# A nanobody against a translation elongation factor-like protein

This site poses a mixed chemical problem. Its strands present hydrophobic side chains among polar and charged ones, and an adjoining loop places an aspartate close to a histidine and a lysine. A binder has to cover the greasy parts while supplying partners for any polar groups it buries. The target is a translation elongation factor-like protein from the Microgenomates group, possibly a single domain of it, and the binder is a 120-residue nanobody.

Target sequence: MAKEGKKVGIVTHFYDKLGVGIIKLEGPLKKGDHLRFEGHSTNFDQVVSEMQFDHKDIDSGAKGKEVGIKLDDKVREGDKVYLV

Starting nanobody: QVQLQESGGGLVQAGGSLRLSCAASGSFSRFNRMGWYRQAPGKQRELLASIGSEGSTDYADSVKDRFTISRDNAKNTVYLQINSLKPEDTAVYYCNSYPPFVPAGEGSYWGQGTQVTVSS

Computed backbone of the complex, before any changes:
Amino acid sequence: MAKEGKKVGIVTHFYDKLGVGIIKLEGPLKKGDHLRFEGHSTNFDQVVSEMQFDHKDIDSGAKGKEVGIKLDDKVREGDKVYLV
Amino acid sequence: QVQLQESGGGLVQAGGSLRLSCAASGSFSRFNRMGWYRQAPGKQRELLASIGSEGSTDYADSVKDRFTISRDNAKNTVYLQINSLKPEDTAVYYCNSYPPFVPAGEGSYWGQGTQVTVSS
């Protein structure tokens, strides 16, 4: 599947029961951004609605931070995240 | 499964200090927030302090000038330094671990508690 957009991060943890993914950012990210998640068994899009860093709600995240995002579908560690 | 083990409680005279520890093991995630709570007999469990994965802290107003929470991520351990202890601080002290987006005290993983008894 062809990529659309710029790689913005990698999934580093997934809380399966909560649907929360931890993403290590490789570029800036903000609420309202449209993401694509891609991996061996992962392919879906969603909009960033809720984001946390260090258990505080945030509107934007910077490169290098590991942020928590509520996800619409399952991901696995190592899945790639694109800003589309 | 996450396991939490509190330690460091005991009997202490008013004005004294204790350092409580909570060691996490099992399938603990370093991204969880950790909190210290206490419960005196017949009372509701109350939040005292919490610390996030990157070190941000929150304190209850009643203890903010006497208690200090800290975290050693290499040891998966959180500490509560409790100073200037008063008889009303007598309680069982618990730690709790909770993921992002989960409210304080609503996490699934609690320790068994450590008793702090403060004599006058």

Every structure and outcome here is computed, and none comes from an assay. Numbering runs sequentially along each chain, without an antibody scheme.

At the start, the nanobody's CDR1 lies against target H13, Y15, I22 and E66, and CDR2 meets the target loop from F53 to K56. CDR3 covers the strands around target V20 and reaches L18. Each trial makes substitutions in the incumbent, the best design so far, and is compared with it.

## Trial 1: P99Q

P99Q likely disfavors complex formation. In CDR3, P99 rests on target Y15 and L18, whereas glutamine keeps only Y15. The pose shifts: binder P100 picks up target V20, but binder S29 loses its packing on target H13 and Y15 and its hydrogen bond to Y15. Proline's compact, rigid ring may help position the whole binder.

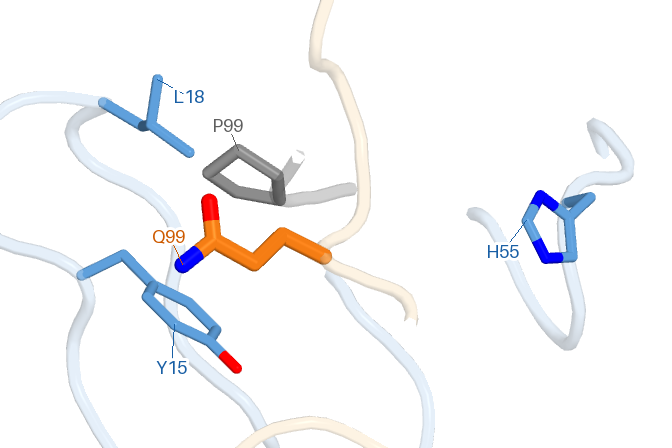
P99Q near target Y15, L18 and H55, with the old side chain gray, the new one orange and target residues blue. Only one of the repeated predictions is pictured each time, with dashes for its possible hydrogen bonds; the discussion ignores those that don't recur across predictions.

## Trial 2: P100I

I'd call P100I a loser for predicted binding, by a wide margin. P100 in CDR3 lies against target Y15 and H55, and the isoleucine variant has no reliable placement. Isoleucine is also hydrophobic, so what is missed may be proline's shape or its restraint on the backbone.

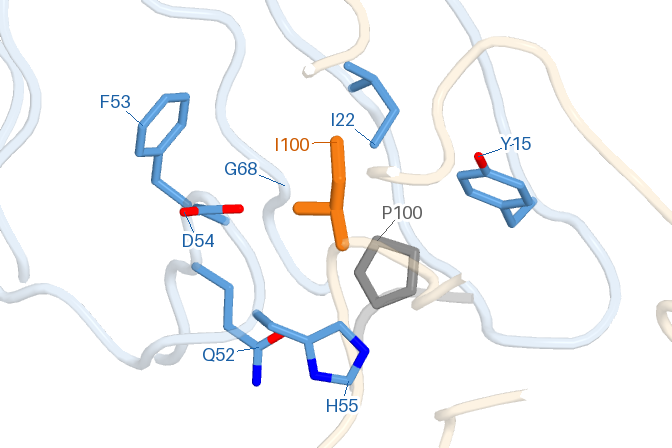
P100I with target Y15, I22, Q52, F53, D54, H55 and G68.

## Trial 3: F101S

For F101S, the computed verdict is strongly destabilizing. The CDR3 residue F101 packs against target V20, E50, M51, Q52, G68, I69 and K70, and its backbone hydrogen-bonds to Q52. With serine, the complex cannot be modelled confidently. Glycine's lack of a side chain probably leaves room for a ring over target G68, and a small polar residue cannot fill that space.

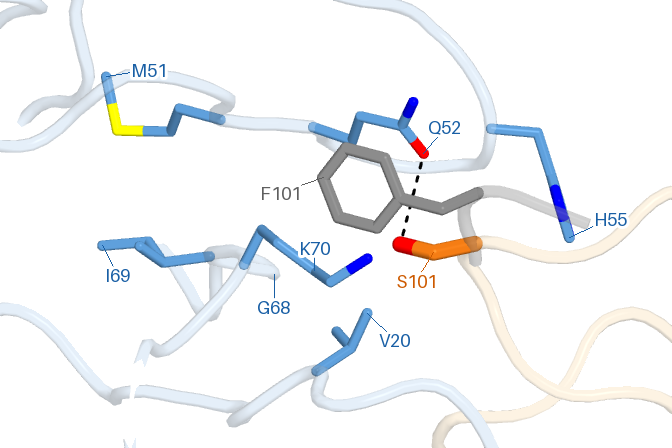
F101S with target V20, M51, Q52, H55, G68, I69 and K70.

## Trial 4: F101L

With F101L present, the binder's hold is predicted to loosen. Leucine preserves the backbone hydrogen bond to target Q52 and much of the packing, but no longer reaches target M51 or K70. Hydrophobicity alone seems insufficient, and the breadth of the flat ring probably matters.

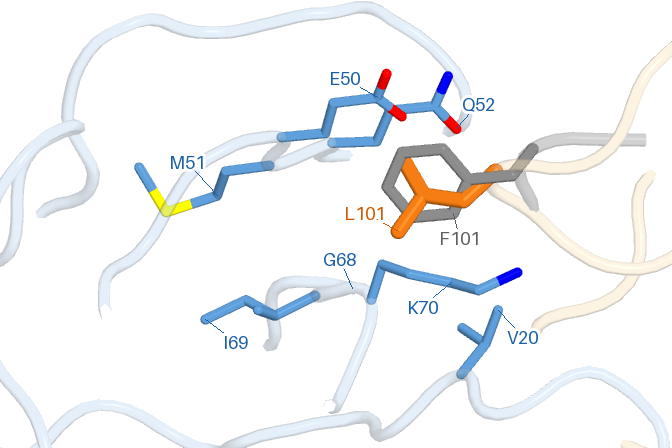
F101L with target V20, E50, M51, Q52, G68, I69 and K70.

## Trial 5: S56P+F101L

S56P+F101L likely disfavors complex formation severely. Binder S56 in CDR2 hydrogen-bonds to target D54, but neither new residue can be located with confidence. The drop exceeds that for F101L alone, suggesting that proline adds harm in this background. It has no hydroxyl or backbone NH to donate, and it may distort the turn.

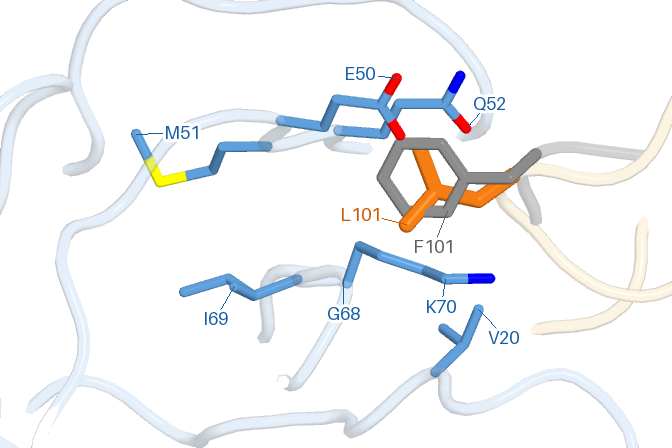
F101L with target V20, E50, M51, Q52, G68, I69 and K70.

## Trial 6: P100W+F101R

I'd expect P100W+F101R to be a heavy loser for binding. No dependable pose remains to replace the original CDR3 contacts. Tryptophan adds considerable bulk where proline met target Y15 and H55, and arginine brings charge to the patch around target V20. Either could be responsible.

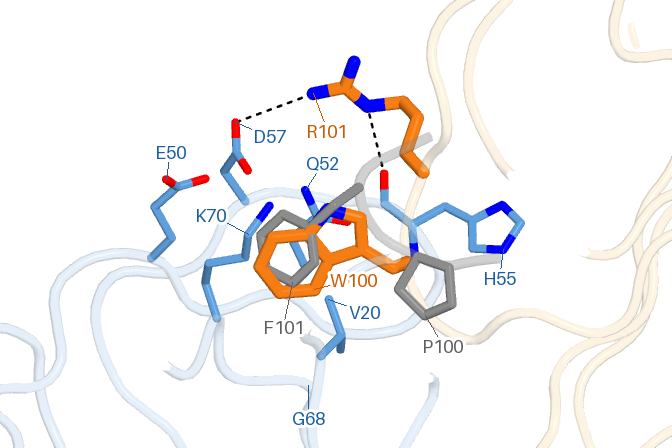
P100W+F101R with target V20, E50, Q52, H55, D57, G68 and K70.

## Trial 7: S29D+S56E

The verdict on S29D+S56E is destabilizing for predicted binding. In CDR1, aspartate still packs on target H13 and Y15, but hydrogen-bonds to H13 where serine bonded to Y15. In CDR2, glutamate gives up serine's bond to target D54 and forms a salt bridge with target K56, while sitting close to D54's negative charge. Repulsion may outweigh the new bridge, although the two substitutions cannot be judged separately.

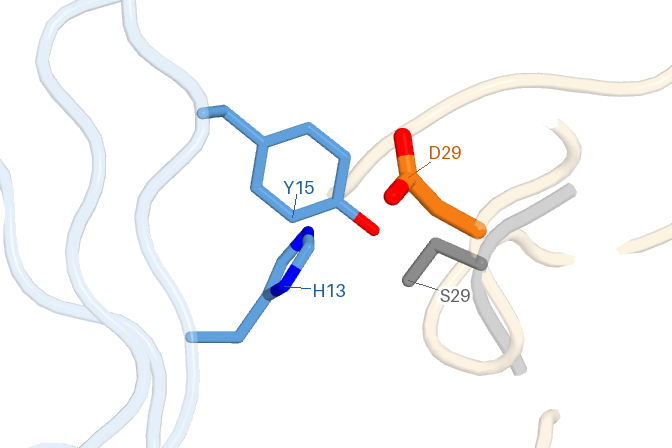
S29D with target H13 and Y15.

## Trial 8: F31Y+R33S

Given F31Y+R33S, the binder's hold is expected to tighten. Both lie in CDR1. Tyrosine keeps phenylalanine's packing on target H13, I22 and E66, extends it to Y15, and adds hydrogen bonds to target T12 and E66. Serine still touches target H55, as arginine did, and now hydrogen-bonds to it. Each appears to satisfy polar groups without sacrificing packing, but the credit belongs to the pair. This variant becomes the incumbent.

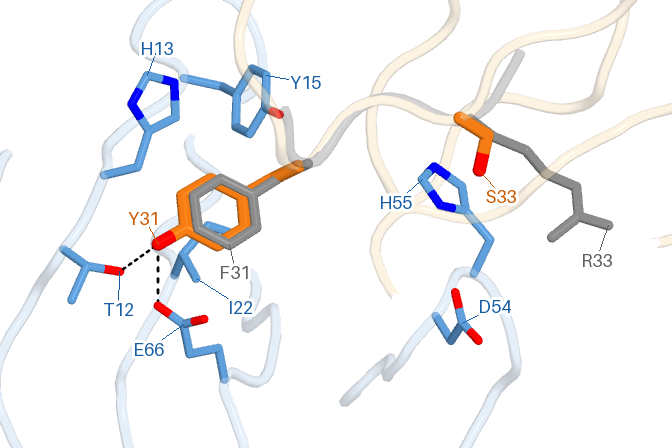
F31Y+R33S with target T12, H13, Y15, I22, D54, H55 and E66.

## Trial 9: N32D

N32D likely favors complex formation. Asparagine at this CDR1 position already hydrogen-bonds to target Y15. Aspartate retains that bond, and a backbone hydrogen bond to Y15 appears too. A carboxylate is a good acceptor for a tyrosine hydroxyl, and the nearly unchanged size may let the loop settle closer. N32D is carried forward.

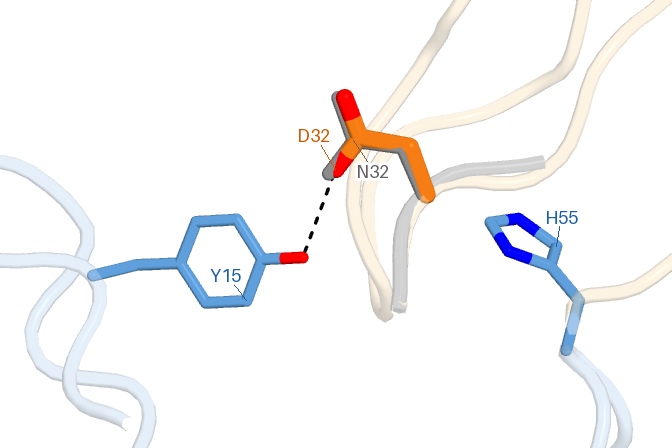
N32D with target Y15 and H55.

## Trial 10: S53K+F101S

I'd rate S53K+F101S a major loser for predicted binding. In the incumbent, binder S53 in CDR2 makes a backbone hydrogen bond to target D54; the variant cannot be placed reliably. F101S alone had the same effect earlier, so this says little about lysine. The revised CDR1 does not rescue this pair.

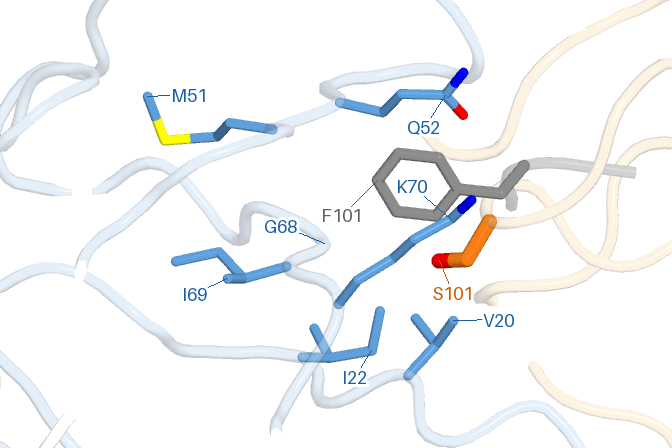
F101S, with the variant laid onto the earlier design's pose, beside target V20, I22, M51, Q52, G68, I69 and K70.

## Trial 11: G52E+S56I

G52E+S56I receives a computed verdict of destabilizing. Binder G52 in CDR2 only grazes target D54. Glutamate packs against D54 and hydrogen-bonds to target H55, but brings like charges together. Isoleucine loses the backbone bond that binder S56 makes to D54.

Elsewhere, binder Y31 gains packing on target T12, and binder P99 a backbone bond to target H55. However, binder S53 and E54 lose their backbone bonds to target D54, and binder S29 its bond to target Y15. Charge or crowding may be prying CDR2 out of position.

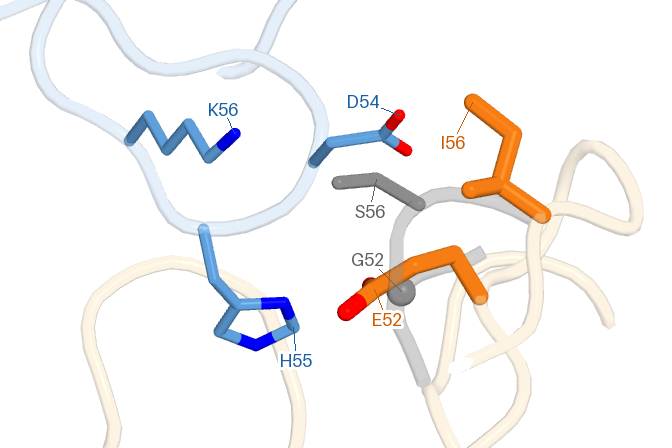
G52E+S56I with target D54, H55 and K56.

## Trial 12: S53A+P99D

With S53A+P99D, the modelled hold loosens sharply. No trustworthy pose emerges, so the fate of binder S53's backbone bond to target D54 is unknown. Aspartate replaces proline with a charged group beside target Y15 and L18. That makes it a plausible culprit given P99Q, though alanine may contribute.

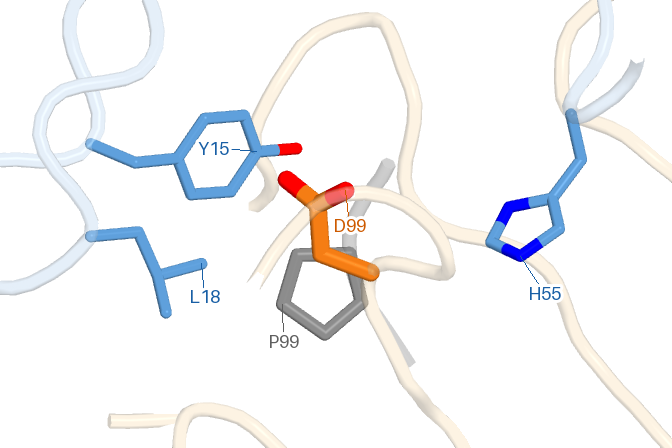
P99D, with the variant laid onto the earlier design's pose, beside target Y15, L18 and H55.

## Trial 13: S53D

S53D likely leaves complex formation about unchanged. The backbone hydrogen bond to target D54 survives, as it can when a side chain changes. The new carboxylate lies near D54's own, with no evident net cost in this background. The incumbent keeps its serine.

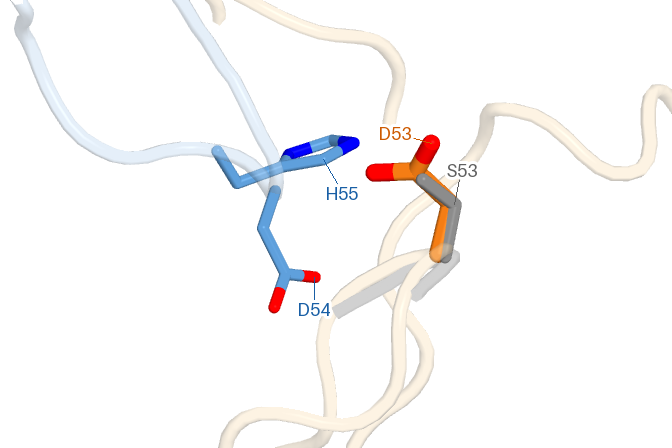
S53D with target D54 and H55.

## Trial 14: G55F+S56G

I'd call G55F+S56G a winner for predicted binding. In CDR2, phenylalanine only brushes target D54, as glycine did, and the new G56 keeps serine's backbone bond to D54. These local contacts do not explain the gain. Further away, binder D58 regains the salt bridge to target K56 seen at the start, and binder P99 forms a backbone bond to target H55. Moving the flexible glycine along the turn may help the binder seat itself. Both substitutions join the incumbent.

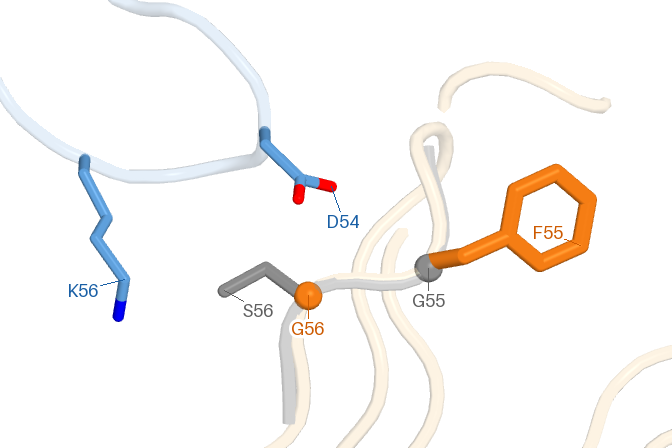
G55F+S56G with target D54 and K56.

## Trial 15: F101M

The predicted verdict for F101M is strongly destabilizing. Methionine keeps the backbone bond to target Q52 and packs on V20, E50, Q52 and G68, but loses target M51, I69 and K70. Binder S29 also loses its packing on target H13, binder Y98 its packing on H55, and binder D32 its backbone bond to Y15.

New hydrogen bonds from binder F55 to target D54 and binder D58 to target H55, plus binder P100 packing on target I22, do not compensate. A slender, flexible chain seems a poor stand-in for the ring.

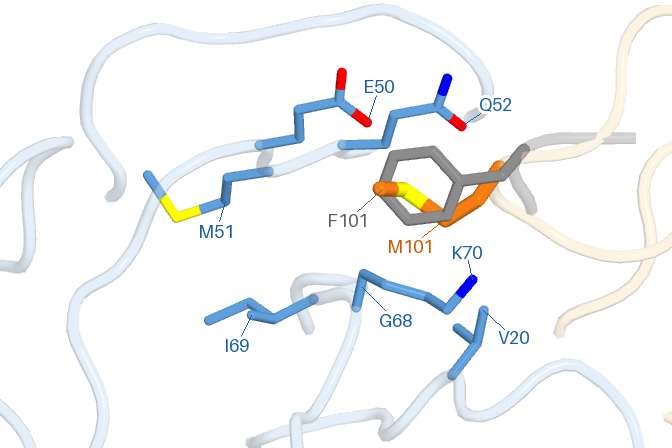
F101M with target V20, E50, M51, Q52, G68, I69 and K70.

## Trial 16: S53D

With S53D in the present incumbent, the hold is predicted to loosen. As before, the backbone bond to target D54 persists and the two carboxylates lie close, so the contacts do not explain why a previously neutral substitution now costs something. Perhaps the altered CDR2 turn accommodates the repulsion less easily. Serine stays.

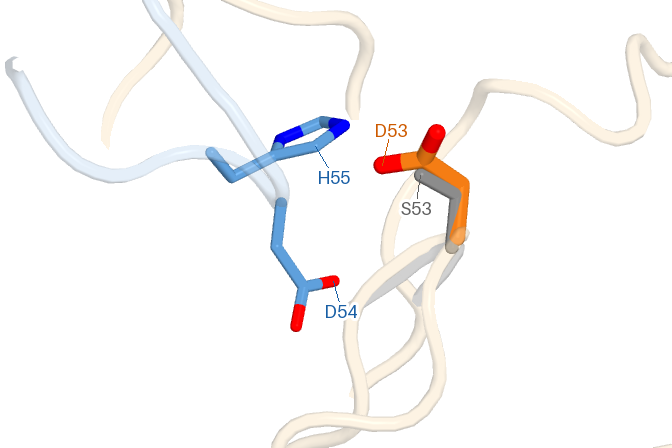
S53D with target D54 and H55.

## The resulting design

The best design overall carries F31Y+N32D+R33S+G55F+S56G. Its predicted binding is far better than that of the start, and its interface is modelled with confidence.

Final nanobody: QVQLQESGGGLVQAGGSLRLSCAASGSFSRYDSMGWYRQAPGKQRELLASIGSEFGTDYADSVKDRFTISRDNAKNTVYLQINSLKPEDTAVYYCNSYPPFVPAGEGSYWGQGTQVTVSS

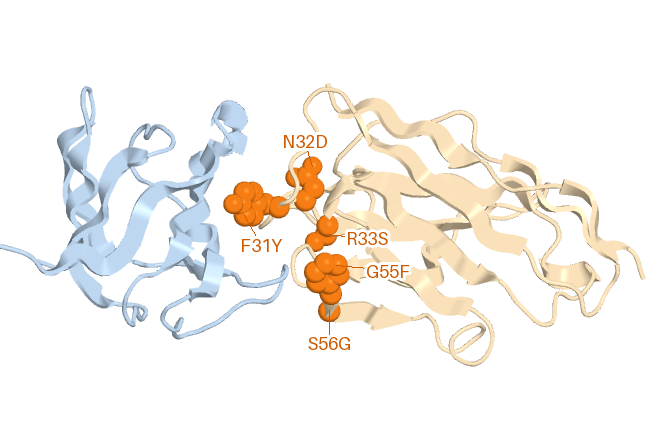
The whole final complex, with the target pale blue, the binder pale orange and side chains that differ from the start as orange spheres.

## What this target wants from a binder

The predictions favor a broad aromatic side chain at binder position 101, spanning the target patch from V20 and G68 to M51 and K70. Leucine, methionine and serine all fall short of phenylalanine. They also favor keeping binder P99 and P100, which fit against target Y15 and probably brace CDR3.

In CDR1, the favored chemistry combines packing with hydrogen bonds: Y31 against target T12, H13, I22 and E66, together with a small S33 beside target H55, and D32 bonding to target Y15. Binder S29 bonds to the same tyrosine, and binder R30 retains its salt bridge to target E66.

In CDR2, the predictions favor backbone hydrogen bonds from positions 53, 54 and 56 to target D54, the F55 and G56 pairing, and D58 opposite target K56. Avoid adding acidic side chains near target D54, since no variant that did so improved predicted binding, and be wary of proline or larger side chains at binder position 56.